# Reshaping a nanobody against an archaeal thiamine-binding protein

The target is a thiamine-binding protein domain-containing protein from Archaea.

Target sequence: MTVVALLSVAPVIEDSMADEVAKAVDALEAYDVTYETNPMGTVIEAETTDELFAAAQAAHDAVDADRVSTVLKIDDKRTRDVDAAEKVSAVEEQLGRPARNREM

Starting nanobody, numbered sequentially along the chain: QVQLQESGGGLVQPGGSLRLSCAASGSLSSNFVMGWYRQTPGNQRELVATISSPGTILYADSLKGRFTISRENAENTVYLQMNSLKPEDTAIYYCKYKSGGTFSDAKPYWGQGTQVTVSS

All structures and changes in binding described here were computed, not measured.

## 1. V33I + S52L + T102N

This candidate was expected to reduce affinity sharply. In the starting nanobody, Val33 of CDR1 lay against target Ala30, Tyr31 and Asp32, Ser52 of CDR2 met Ala30, and Thr102 of CDR3 grazed Tyr35. No reliable complex emerged, so crowding near Ala30 was only a possible explanation.

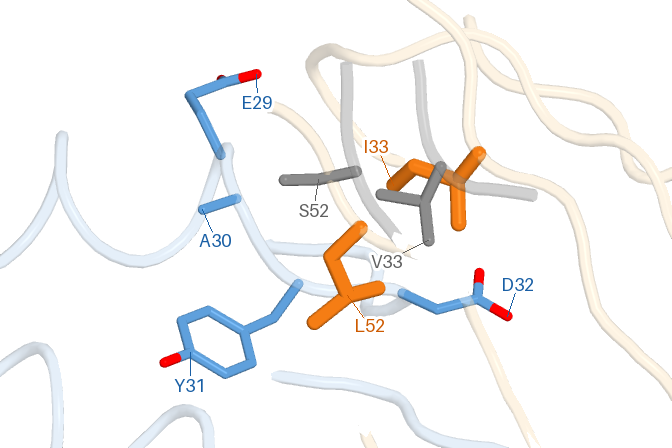
V33I and S52L near target Ala30, Tyr31 and Asp32, with old side chains gray, new ones orange and target residues blue. Here and below, any dashes link polar atoms that lie close in one sampled model; only those that persist from model to model count as bonds in the text.

## 2. V33T + G100L

The pair fell far below the starting design in silico and could not be placed with confidence. Threonine put a hydroxyl where valine had offered nonpolar packing, while leucine may have restricted CDR3 at a glycine that skimmed target Glu29.

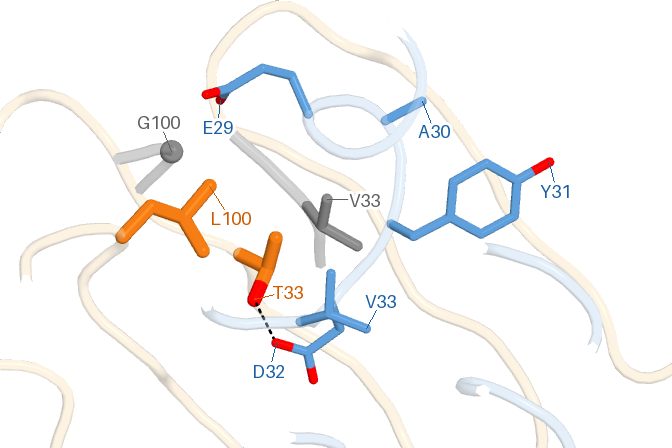
V33T and G100L beside target Glu29 through Val33.

## 3. V33P + S52F + G100S

These replacements were predicted to be very harmful, leaving no dependable pose. Proline removed a backbone NH at a packing position, and phenylalanine added a ring where a small serine had met target Ala30. Either change, or the loss of Gly100, could have been responsible.

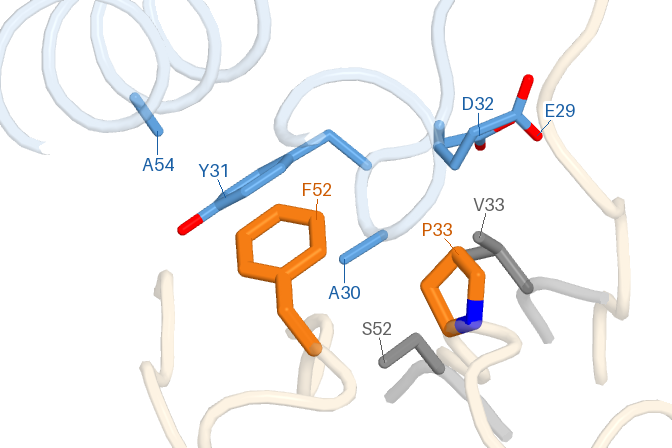
V33P and S52F near target Ala30, Tyr31 and Asp32.

## 4. K98R + F103M

Together, these CDR3 replacements were expected to enhance affinity, and the candidate became the current lead. Lys98 had hydrogen-bonded to the backbone of target Val33. Arg98 instead formed a salt bridge with target Asp32 and packed against Thr34, its broad, positively charged tip suiting this acidic surface.

Phe103 had only brushed target Glu36. Met103 spread across Thr34, Tyr35, Glu36, Val43 and Glu45 and made a backbone-to-backbone hydrogen bond with Tyr35. A flexible side chain may have settled onto these strands more easily than a rigid ring, though the gain belonged to the pair.

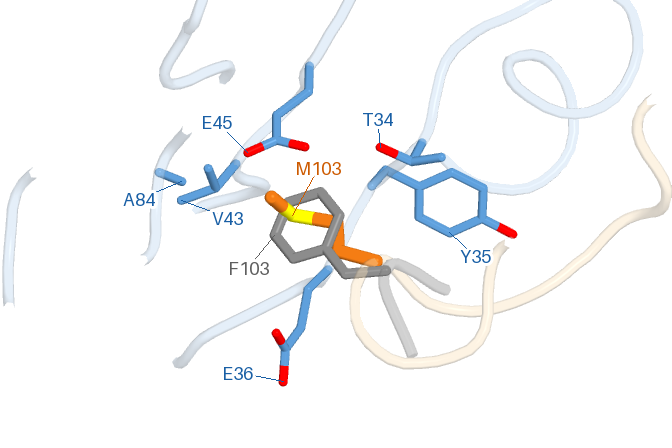
F103M among target Thr34, Tyr35, Glu36, Val43 and Glu45.

## 5. F32Y + V33F + K107R

The candidate outperformed the current lead in silico and replaced it. The binder's Val33 had by then been touching only target Tyr31 and Asp32, and the larger Phe33 reached Ala30 as well. Neither binder position 32 nor 107 held a steady contact before or after.

Elsewhere, framework Tyr37 traded its hydrogen bond to target Asp32 for packing on Thr48, framework Gln44 met target Arg78, and Arg98 gained a hydrogen bond to the target's Val33 backbone. Ser52 and Thr56 eased away from Ala30, suggesting that the ring had taken over that patch.

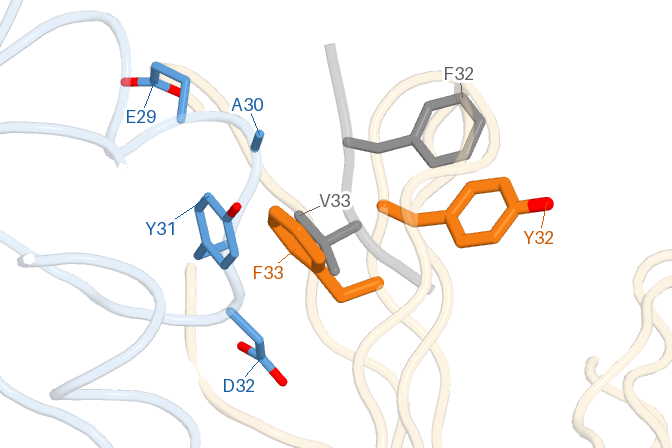
V33F and F32Y with target Glu29, Ala30, Tyr31 and Asp32.

## 6. F33T + T56I + K96N

This combination was expected to hurt badly, and its pose was unresolved. It removed the Phe33 ring and the charge of CDR3 Lys96, which had formed salt bridges with target Asp32 and Glu47. Those losses seemed likelier causes than changing Thr56 of CDR2, which scarcely reached Ala30.

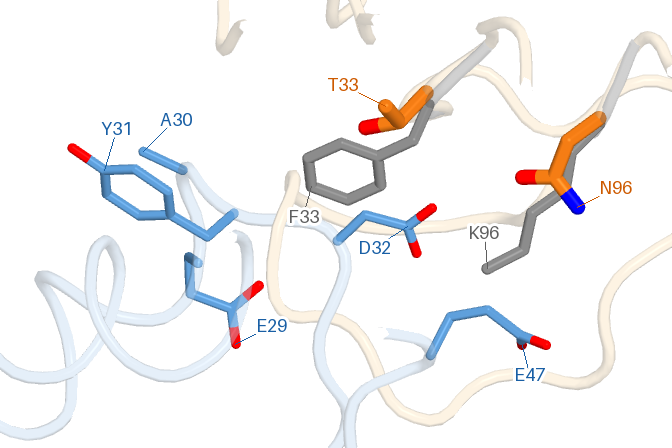
F33T and K96N overlaid on the earlier pose, near target Ala30, Tyr31, Asp32 and Glu47.

## 7. T56V + K96L + G101I

A steep drop in affinity was predicted, with no credible binding arrangement. Phe33 remained, but leucine could not replace the salt bridges of Lys96 and may have left the target's acidic groups without a partner. Isoleucine could also have strained CDR3 at Gly101, which had lightly touched target Glu29.

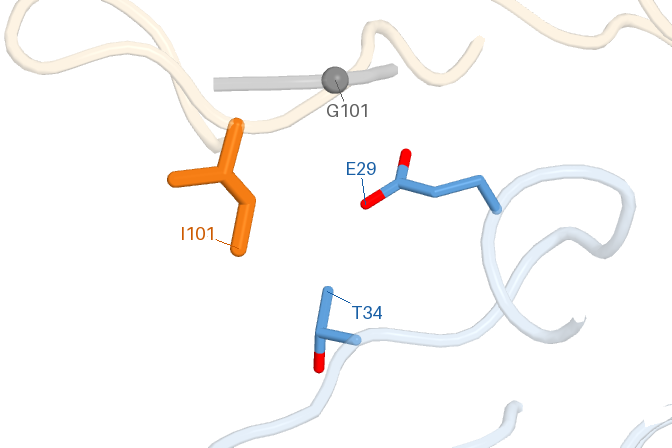
G101I overlaid on the earlier pose, with target Glu29 and Thr34.

## 8. F33V + M103F + R107K

Restoring these starting residues was expected to reduce affinity. The binder's Val33 lost target Ala30, Ser52 and Thr56 returned to it, and framework packing against target Thr48, Asp50 and Arg78 fell away.

Phe103 actually packed on target Thr34, Tyr35 and Glu36, whereas Met103 had no steady contact in the current lead. Position 107 stayed clear of the target. The contacts thus pointed more toward the missing ring at 33 than toward the missing methionine.

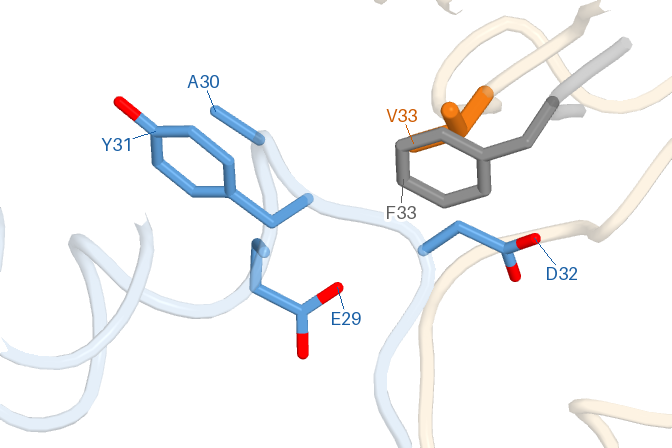
F33V beside target Ala30, Tyr31 and Asp32.

## 9. L58F + R98I + G101K

The candidate underperformed severely in silico and yielded no trustworthy complex. Isoleucine could supply neither Arg98's salt bridge to target Asp32 nor its side-chain hydrogen bonding. In CDR2, a ring may have fitted poorly where Leu58 had rested on the target helix at Glu51 and Ala54. Lysine at 101, though near target Glu29, did not rescue the combination.

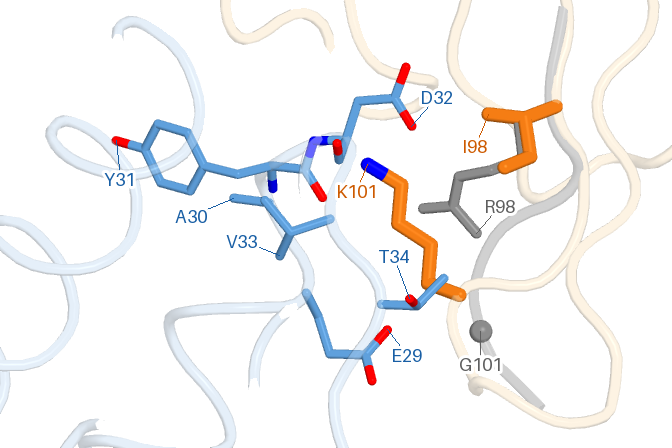
G101K and R98I overlaid on the earlier pose, beside target Glu29 through Thr34.

## 10. S52Y + L58Y + R98H

These replacements were predicted to be highly harmful, and the binder's placement was uncertain. The tyrosines added bulk facing target Ala30 and Ala54. Histidine, shorter than arginine and mostly neutral, was probably a poor partner for target Asp32.

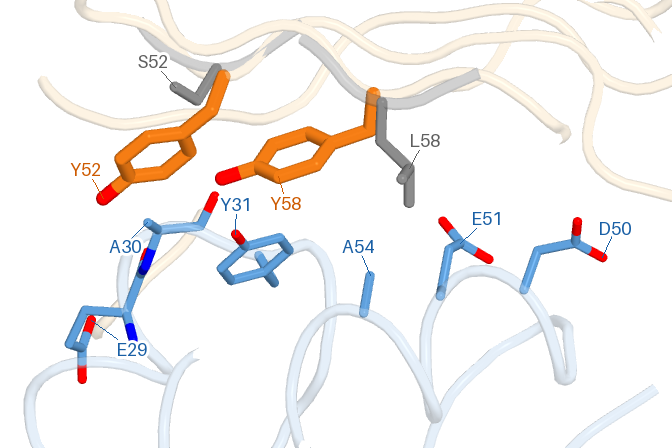
L58Y and S52Y overlaid on the earlier pose, near target Ala30, Tyr31, Glu51 and Ala54.

## 11. F33Y + L58V + G101T

Affinity was expected to fall greatly, although a pose was obtained. Tyr33 kept target Tyr31 and Asp32 and hydrogen-bonded to the Glu29 backbone, but lost Ala30. The shorter Val58 kept target Ala54 and exchanged Glu51 for Tyr31, while Thr101 made no lasting contact. These modest shifts did not explain so large a drop.

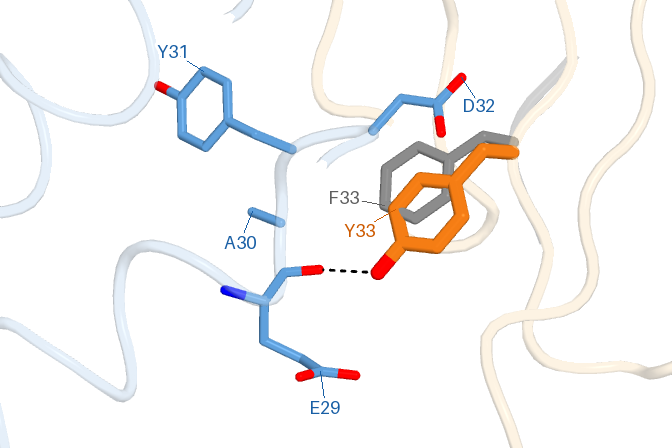
F33Y with target Glu29, Ala30, Tyr31 and Asp32.

## 12. Y32F + F33V + R98K

This return to starting residues was expected to hurt. Lys98 kept the hydrogen bond to the target's Val33 backbone but lacked the salt bridge to Asp32. Valine at binder position 33 again missed target Ala30, and the framework let go of Thr48 and Arg78. Binder position 32 remained out of contact, so the other replacements were the likelier causes.

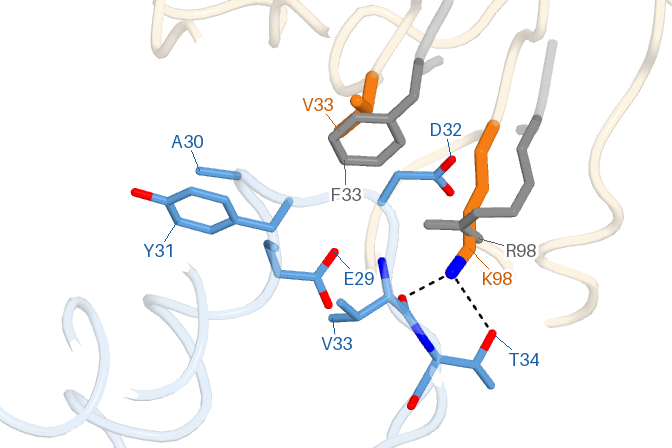
F33V and R98K beside target Glu29 through Thr34.

## 13. F33V + L58F

The pair was predicted to be very harmful, with no convincing pose. Other candidates returning to Val33 had stayed docked and lost less. That implicated Phe58, perhaps too bulky for leucine's place against target Glu51 and Ala54.

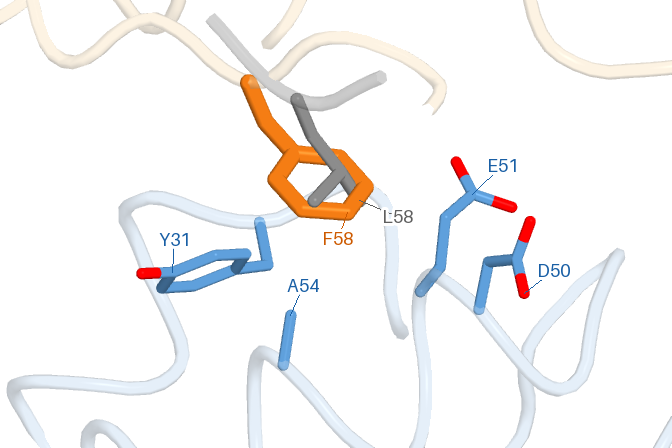
L58F near target Tyr31, Asp50, Glu51 and Ala54.

## 14. F33V + T56V

This candidate underperformed the current lead in silico. Val56 packed against target Ala30 and Tyr31, but the binder's Val33 lost Ala30, Arg98 lost its hydrogen bond to the target backbone, and framework packing on target Thr48 and Arg78 disappeared again. A nonpolar residue at 56 apparently could not make up for losing the ring.

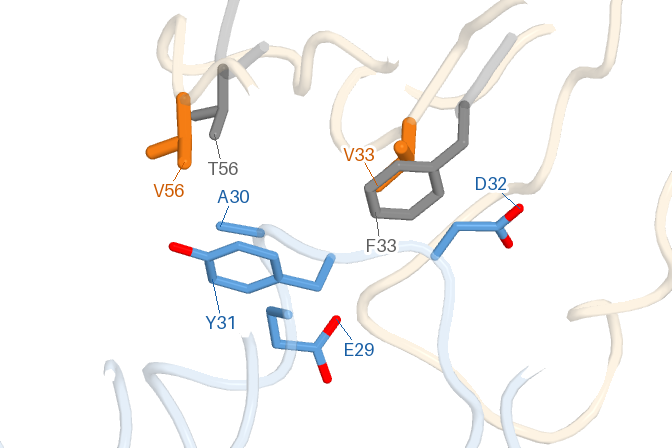
F33V and T56V beside target Ala30, Tyr31 and Asp32.

## 15. P54D + T56M + P108A

The combination was expected to enhance affinity and became the current lead. Where Thr56 had hardly reached target Ala30, the longer, nonpolar Met56 packed on both Ala30 and Tyr31, this time with Phe33 still present. Arg98 also regained target Thr34, and Met103 met Val43 and Ile44.

Neither binder Asp54 nor Ala108 contacted the target steadily, nor had the prolines they replaced. Met56 offered the most direct explanation, but removing prolines could also have let the loops adjust.

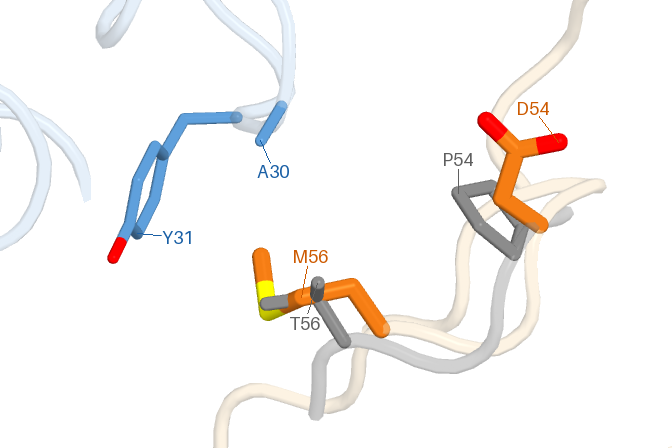
T56M and P54D with target Ala30 and Tyr31.

## 16. F33D + R98A + G101A

These replacements were expected to reduce affinity drastically, and no stable placement was found. Aspartate replaced the Phe33 ring with a negative charge near target Asp32, while Ala98 removed the arginine that had paired with that acid. Repulsion and lost packing were plausible causes. Gly101 had only grazed target Thr34.

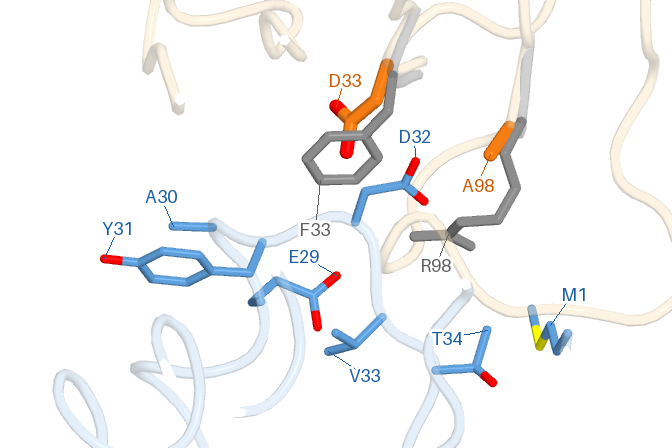
F33D and R98A overlaid on the earlier pose, beside target Glu29 through Thr34.

## What this target wants from a binder

Candidate 15 was the best overall, carrying F32Y + V33F + P54D + T56M + K98R + F103M + K107R + P108A. It was predicted to bind far better than the start, with moderate confidence in the modelled interface.

Final sequence: QVQLQESGGGLVQPGGSLRLSCAASGSLSSNYFMGWYRQTPGNQRELVATISSDGMILYADSLKGRFTISRENAENTVYLQMNSLKPEDTAIYYCKYRSGGTMSDARAYWGQGTQVTVSS

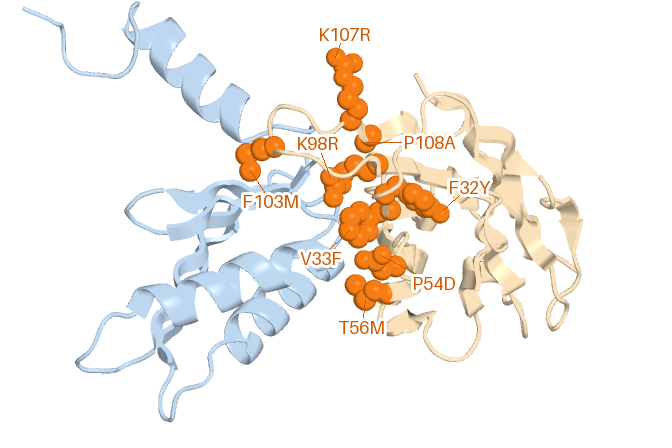
The final complex, with the target pale blue, the binder pale orange and side chains that differ from the start as orange spheres.

The predictions favored nonpolar cover over target Ala30 and Tyr31, from phenylalanine at binder position 33 and methionine at 56. They also favored positive charge facing the target's acids, with Lys96 bridging Asp32 and Glu47 and Arg98 engaging Asp32 and the Val33 backbone. Leu58 suited the target helix at Glu51 and Ala54. Met103 lay across the target strands, though its contacts varied between designs.

The framework carried part of the interface too. Tyr37, Leu47 and Trp110 covered the target stretch from Glu47 to Glu51, and Gln44 held target Arg78.

The predictions disfavored smaller or polar replacements for Phe33, rings at 58, bulk at 52, loss of charge at 96 or 98, and replacement of Gly100 or Gly101. Because every candidate combined replacements, these preferences were inferred from patterns and none was tested alone.